Designing a minibinder against TonB

TonB is a bacterial energy transducer that relays energy from the inner membrane to transporters in the outer membrane.

The target sequence is: MPANHTEQFTPASAGAAYLQNPPPDYPPEARRNGEEGSVVLRVEVNAQGRPENVGFRQRSGYRRLDEAARQAVLRWRFIPAQRNGQPVADTADVTLTFRLTTGAAQ

The starting design, a minibinder of 78 residues, is: QSLEDIIDEIMDVMYDSYDELFDVFAKENGGDEDAAMSLADKAFKLLEDGDISKLSKSAQKVVKKHRKKRKKILKKLQ

Folding the sequences together gives this model.
């Protein structure tokens, strides 16, 4: 009987609570200057679940917020992508939003 | 001066140092921002300690300046 030729693929993710990925702290200078916005990061995640490279898909308009988001995500852990049950490198998008209602990124 | 103020001061100096490292690497790499960001990320990991001998002299100067500022700020806790 012919084998199943459909590949099983699960993308990389960072959202599981057990990973304990903290959002970035609000940069103090940015907080004092009233800077707010959203950053979308493009994260290259290796087969071990670590970020190898963190680039921008969308910048906030404020360099300090963009840097804070990138520095936080560089320390995150991911569930790596899986191909046919084997961990593989892949990319993930991460959105971080800085609003001054709490003084911390969300 | 509160502990929170000291932590904020260290964070601001760290971000300032990252900006300086980025600007140094961008200049050294013909304005290539992706290369500058990658190099700055690696140098940033060495900002508090570690061997900086493989960095360019300009980048070493930024890290040494940062370490002096950090030490001065941390003395406020004594």
């Amino acid at each position: 009987m012919p084998a199943n030729h459909t590949e099983q693929f699960t993308p990389a993710s960072a959202g599981a609570a057990y990973l304990q990925n903290p959002p970035p702290d609000y940069p103090p200078e940015a907080r004092r200057n009233g800077e707010e916005g959203s950053v979308v990061l493009r994260v290259e995640v290796n087969a071990q679940g670590r970020p190898e490279n963190v680039g921008f898909r969308q910048r906030s308009g404020y360099r300090r917020l963009d840097e804070a988001a990138r520095q936080a995500v560089l320390r995150w852990r991911f569930i790596p992508a899986q191909r046919n049950g084997q961990p593989v490198a892949d990319t993930a998008d991460v959105t971080l939003t800085f609003r001054l209602t709490t003084g911390a990124a969300q | 001066q509160s502990l929170e103020d000291i932590i904020d001061e260290i964070m601001d100096v760290m971000y300032d140092s990252y900006d300086e490292l980025f600007d140094v690497f961008a200049k050294e790499n013909g304005g290539d921002e992706d290369a500058a960001m990658s190099l700055a990320d690696k140098a940033f990991k060495l900002l508090e300690d570690g061997d900086i001998s493989k960095l360019s002299k300009s980048a070493q100067k930024v890290v040494k300046k940062h370490r002096k500022k950090r030490k001065k700020i941390l003395k406020k806790l004594q």

The site on TonB is largely helical, taking in P28, E29 and R32 along with R63, R64, E67, A68, R70, Q71 and L74. A strand contributes F56, and loops supply D25, Y26, P27 and R59. The binder faces this surface with its first and second helices.

Every complex described here is a computed model, and every outcome is a prediction drawn from such models, not a measurement. Each design makes one substitution in the running best, which at first is the starting design.

Design 1. What happens with I7L, which exchanges isoleucine for its isomer leucine in the binder's first helix? Result: the design is about level with the running best by the score, and the substitution is not kept. Neither side chain makes steady contact with TonB, which probably explains the indifference. Binder M11 picks up a contact with target D25, but this brings no clear advantage.

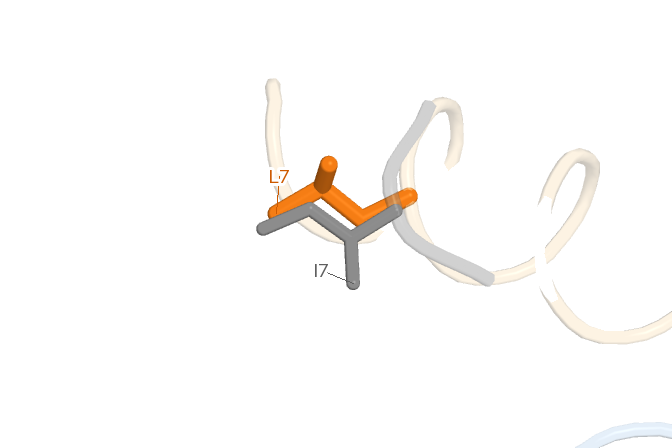
Close-up of I7L, with the old side chain in gray and the new one in orange; target residues, blue in these close-ups, are too distant to be drawn here. Each close-up shows one of several predicted models, with close polar atoms joined by dashes; the text counts only contacts that most of the models share.

Design 2. How does the binder respond to D12E, which lengthens an acidic side chain in the first helix? Result: by the score, it is far inferior to the running best. D12 rests against target P28 and E29, hydrogen-bonds to the E29 backbone despite their like charges, and forms salt bridges with R32 and R64. With glutamate, the model finds no reliable placement for the binder. Since the charge is unchanged, these contacts seem to depend on aspartate's shorter reach.

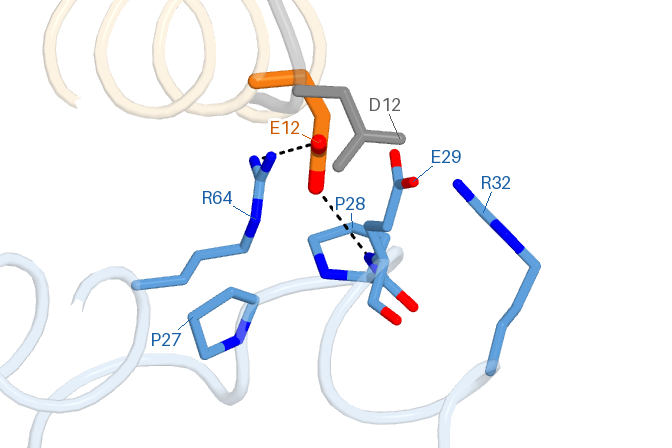
D12E is shown with target P27, P28, E29, R32 and R64.

Design 3. What comes of Y15I, replacing an aromatic ring in the first helix with a branched aliphatic group? Result: the score places this design far below the running best. Y15 lies against target P27, R64, E67 and A68, touching both segments that make up most of the site. The isoleucine variant has no dependable pose. Although hydrophobic, isoleucine is shorter and lacks a flat face, so it plausibly cannot span the same surface.

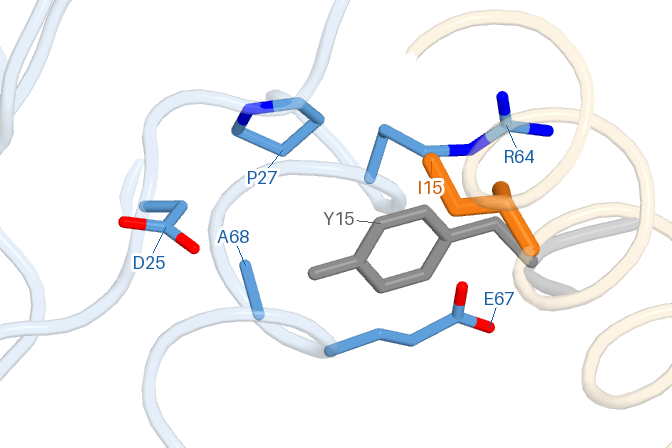
Y15I is shown among target D25, P27, R64, E67 and A68.

Design 4. One helical turn beyond position 12, what does D16E do? Result: it makes the design markedly inferior by the score. D16 forms a salt bridge with target R64 while sitting near the like-charged E29. The variant cannot be positioned with confidence. An extra methylene might carry the carboxylate out of line with R64 or closer to E29, though the model shows neither directly.

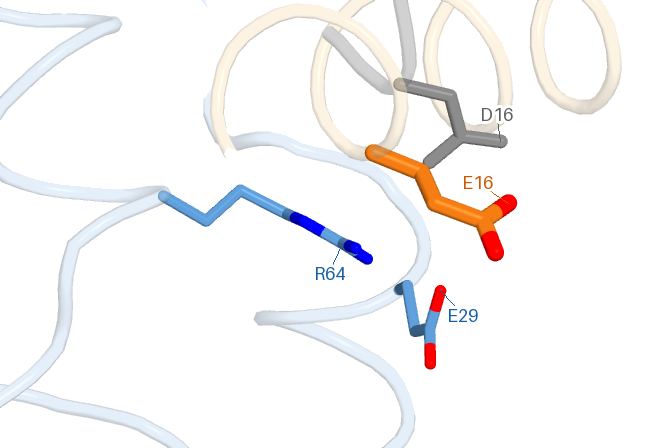
D16E appears beside target E29 and R64.

Design 5. How does Y18Q fare, putting a flexible amide in place of a tyrosine in the first helix? Result: the design is inferior by a wide margin on the score. Y18 leans on target E67 and makes a hydrogen bond to R70. With glutamine, the arrangement of the complex becomes uncertain. Glutamine can also form hydrogen bonds, so the likely losses are the ring's packing surface and its ability to hold a polar group at a fixed distance.

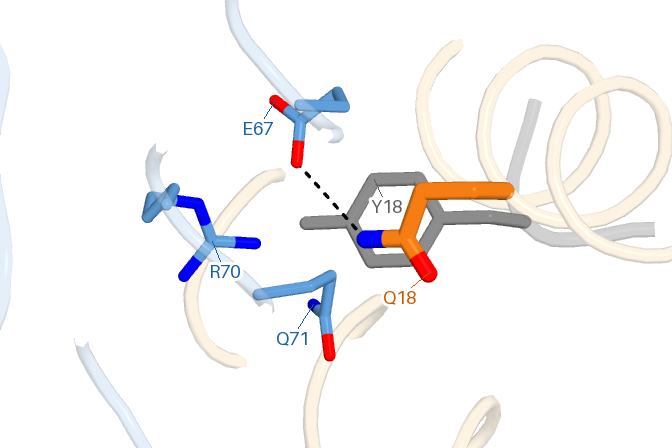
Y18Q is drawn with target E67, R70 and Q71.

Design 6. In the binder's second helix, what follows from M37K, which adds a positive charge? Result: the running best is far superior by the score and stays in place. M37 nestles against target F56 and R70, whereas the lysine variant yields no trustworthy pose. Methionine is flexible and uncharged, suiting both an aromatic ring and the hydrocarbon stem of an arginine. Lysine is similar in length, but its charge would probably be repelled by R70.

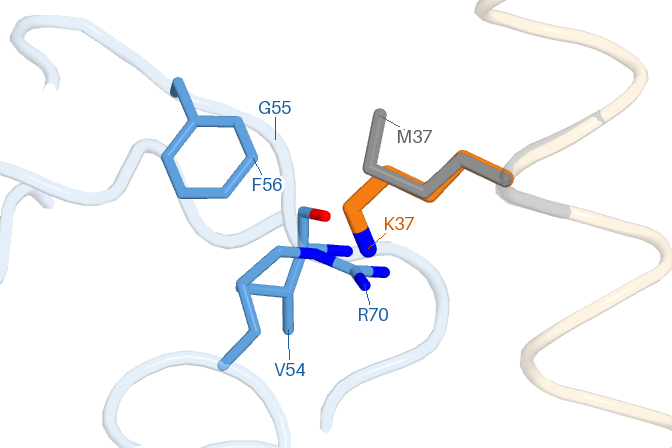
M37K is shown near target V54, G55, F56 and R70.

Design 7. What is the effect of D19E, which extends an acidic side chain in the first helix by one carbon? Result: this design is superior by the score and becomes the running best. D19 touches target R63 and forms salt bridges with both R63 and R64. E19 keeps the packing on R63 and the bridge to R64, but trades the R63 bridge for a backbone hydrogen bond to that residue. The longer side chain may let the helix settle more comfortably against the arginine pair while still reaching R64.

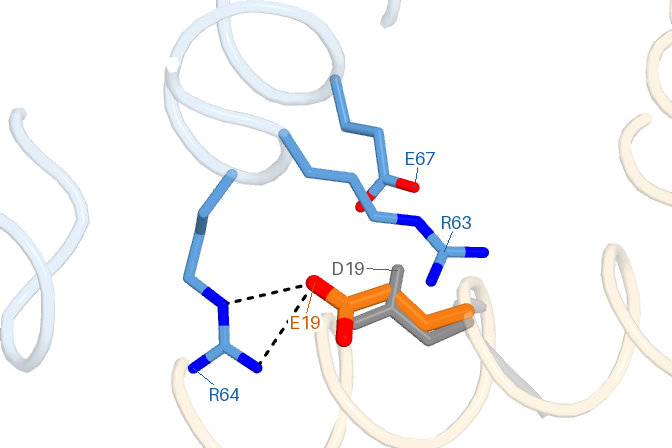
D19E is shown with target R63, R64 and E67.

Design 8. With E19 carried forward, what does E33L do by swapping an acid for a hydrophobic residue in the second helix? Result: the design is far inferior by the score. In the running best, E33 forms a salt bridge with R59 in a target loop. Leucine cannot offer that pairing, and no convincing pose emerges. This suggests that a single charge pair can matter for locating the second helix.

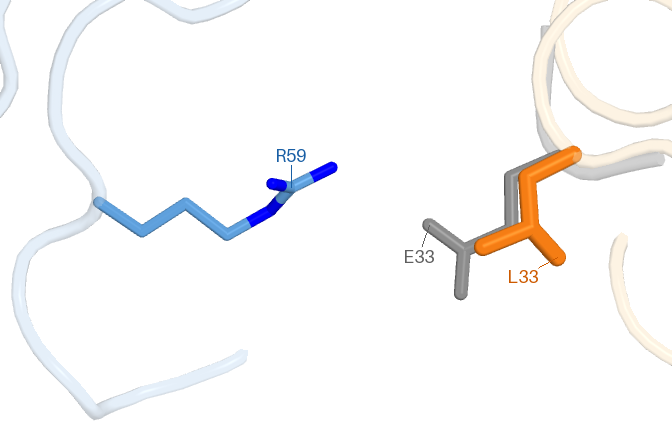
E33L is drawn next to target R59.

Design 9. What happens when D12R reverses the charge at position 12? Result: by the score, the design is greatly inferior to the running best. D12 still touches target P28, bonds to the E29 backbone and pairs with R32 and R64. The arginine variant has no settled placement. Arginine might in principle pair with E29, but it would bring bulk and positive charge up against two target arginines. Together with D12E, this implies that the position needs both a short side chain and a negative charge.

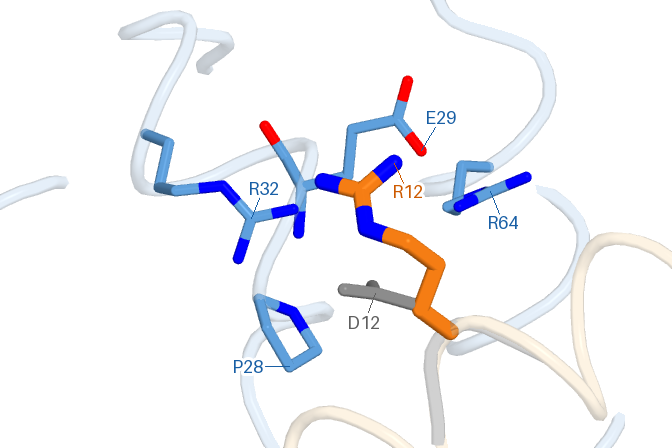
D12R is shown with target P28, E29, R32 and R64.

Design 10. How does D8M turn out, placing a longer, nonpolar side chain early in the first helix? Result: it leaves the design far inferior by the score. In the running best, D8 simply rests on target P28; its salt bridge with R31, seen in the starting design, is absent. Methionine might seem a good partner for proline, yet the binder's pose becomes unreliable. The packing contact alone does not explain this, though negative charge near target R31 and R32 may help.

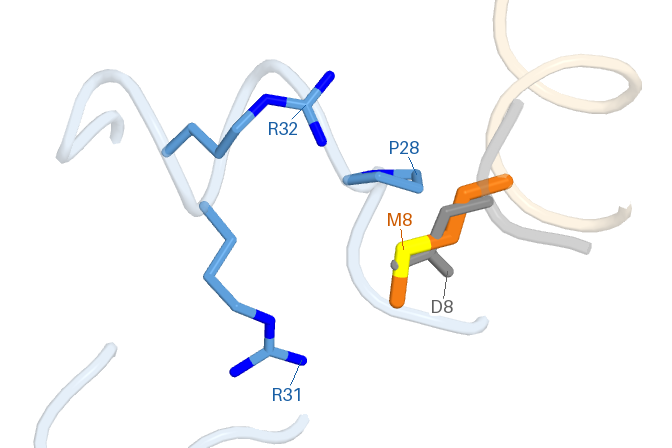
D8M appears with target P28, R31 and R32.

Design 11. What does Y18K bring, with a long basic side chain in place of the ring? Result: the score rates this design as much inferior to the running best. Y18 provides packing on target E67 and a hydrogen bond to R70, and with lysine the model cannot place the binder reliably. Lysine could attract E67, but it could equally repel R70. Since neutral glutamine also fares badly, loss of the tyrosine ring and its hydroxyl is the simpler explanation.

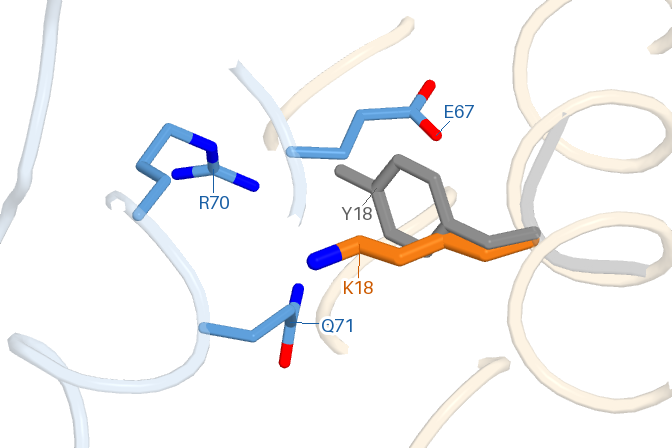
Y18K is drawn with target E67, R70 and Q71.

Design 12. What is the outcome of Y15Q, which tries a polar amide at position 15? Result: the design is far inferior by the score. Tyrosine's contacts with target P27, R64, E67 and A68 give way to a complex with no well-defined arrangement. Neither hydrophobic isoleucine nor polar glutamine stands in for it, which points to the size and flat shape of the ring as the useful features.

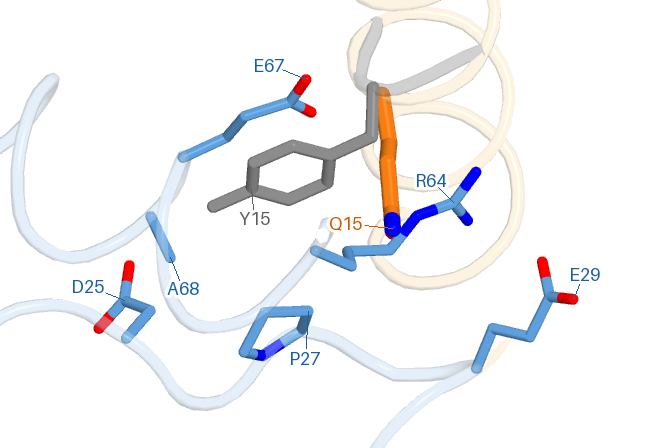
Y15Q is shown among target D25, P27, E29, R64, E67 and A68.

Design 13. How does the binder fare with E19R, turning the acid at position 19 into a base? Result: the running best remains superior by a large margin on the score. E19 has packing and a backbone hydrogen bond with target R63, plus a salt bridge with R64. The arginine variant lacks a credible pose. Both aspartate and glutamate support a modelled interface here, so a positive charge facing two arginines is the probable difficulty.

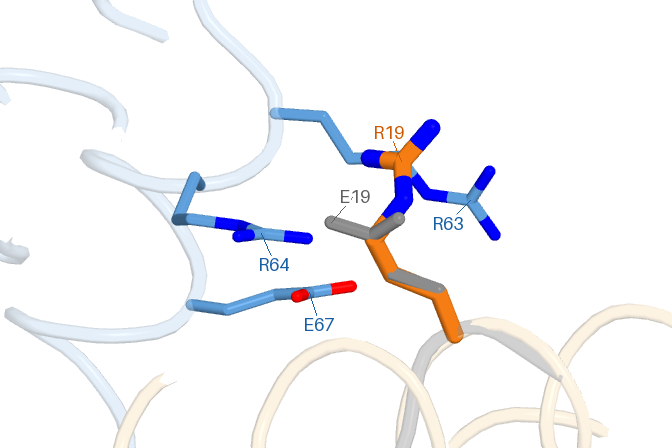
E19R is shown beside target R63, R64 and E67.

Design 14. What comes of F44L, which substitutes a smaller hydrophobic residue in the second helix? Result: the design is superior by the score and takes over as the running best. F44 only grazes target Q71 by this stage, and L44 has no steady contact with TonB. Elsewhere, binder Y18 gains a hydrogen bond to target E67, and binder D41 recovers the one to Q71 that it has in the starting design. The benefit therefore looks indirect: removing the ring may let nearby polar groups line up better.

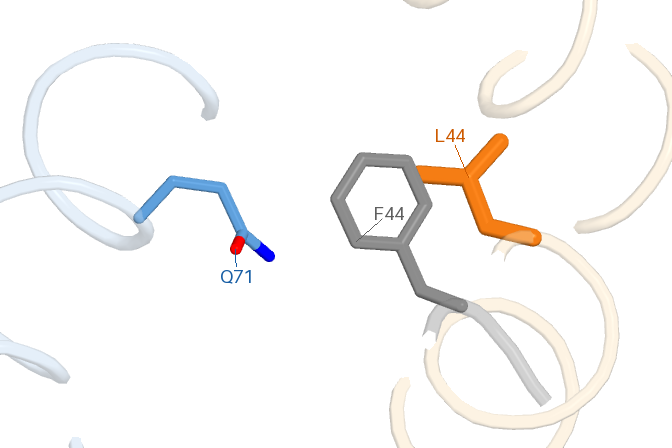
F44L is drawn with target Q71.

Design 15. With E19 and L44 both in place, what does E33Y do? Result: by the score, this design is far inferior to the running best. The salt bridge from E33 to target R59 is no longer possible, and the binder's position is left in doubt. Tyrosine can stack against arginine or hydrogen-bond to it, but it does not rescue this position. As with leucine, the missing negative charge is the likely cause.

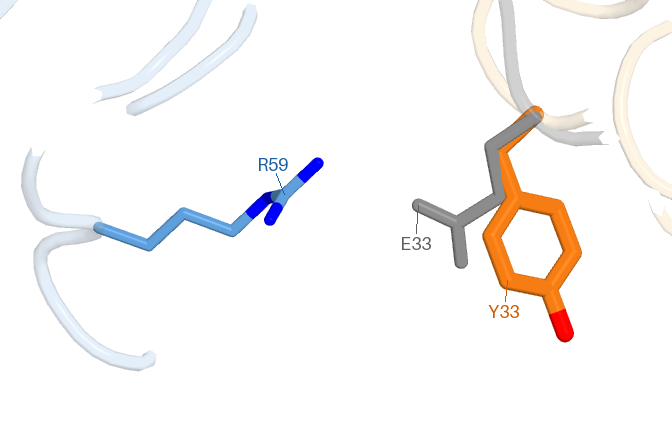
E33Y is shown next to target R59.

Design 16. What follows from D8T, a small, neutral replacement in the first helix? Result: the design is substantially inferior by the score and is not kept. D8 lies against target P28, while the threonine variant gives no dependable pose. Threonine is close to aspartate in size, so bulk alone is unlikely to account for both results at this position. Methionine and threonine each remove a negative charge beside an arginine-rich surface, a plausible cause that the packing contact does not establish.

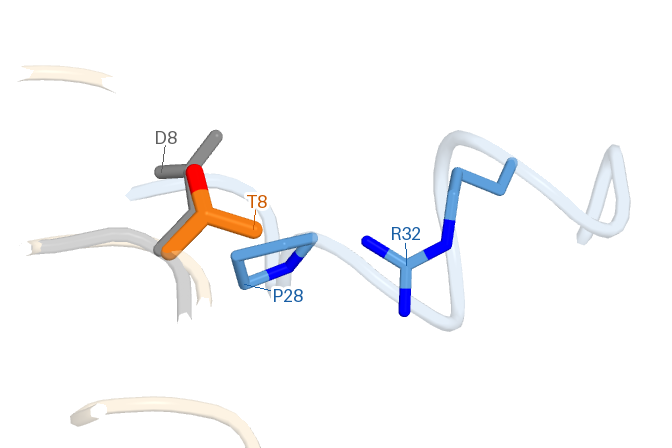
D8T appears with target P28 and R32.

The best design overall is design 14, which carries D19E/F44L. It is far superior to the starting design by the score, and its interface is predicted with confidence.

Its sequence is: QSLEDIIDEIMDVMYDSYEELFDVFAKENGGDEDAAMSLADKALKLLEDGDISKLSKSAQKVVKKHRKKRKKILKKLQ

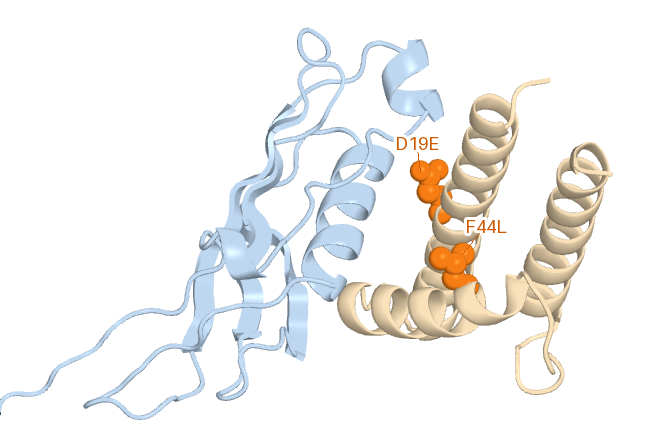
The whole final complex is shown with the target in pale blue, the binder in pale orange and the side chains that differ from the start as orange spheres.

For this arginine-rich face of TonB, the predictions favor an acidic binder with carefully matched side-chain lengths. On the binder's first helix they favor aspartate at 12, facing target R32, R64 and the E29 backbone; aspartate at 16, facing R64; and the longer glutamate at 19, against R63 and R64. Aspartate is also preferred at 8, beside target P28. Between the acids, tyrosine at 15 covers target P27, R64, E67 and A68, and tyrosine at 18 hydrogen-bonds to E67 and R70.

On the second helix, the predictions favor glutamate at 33 for target R59, uncharged methionine at 37 against R70, and leucine over phenylalanine at 44. Binder M11 on target P28, D23 with R63, and D41 with R70 and Q71 complete the modelled interface, although no substitution tests them.

The predictions argue against positive charges at binder positions 12, 18, 19 and 37, neutral replacements for the acids at 8 and 33, and nonaromatic replacements for either tyrosine. They also caution against treating aspartate and glutamate as interchangeable, since the added carbon that helps at 19 is strongly disfavored at 12 and 16.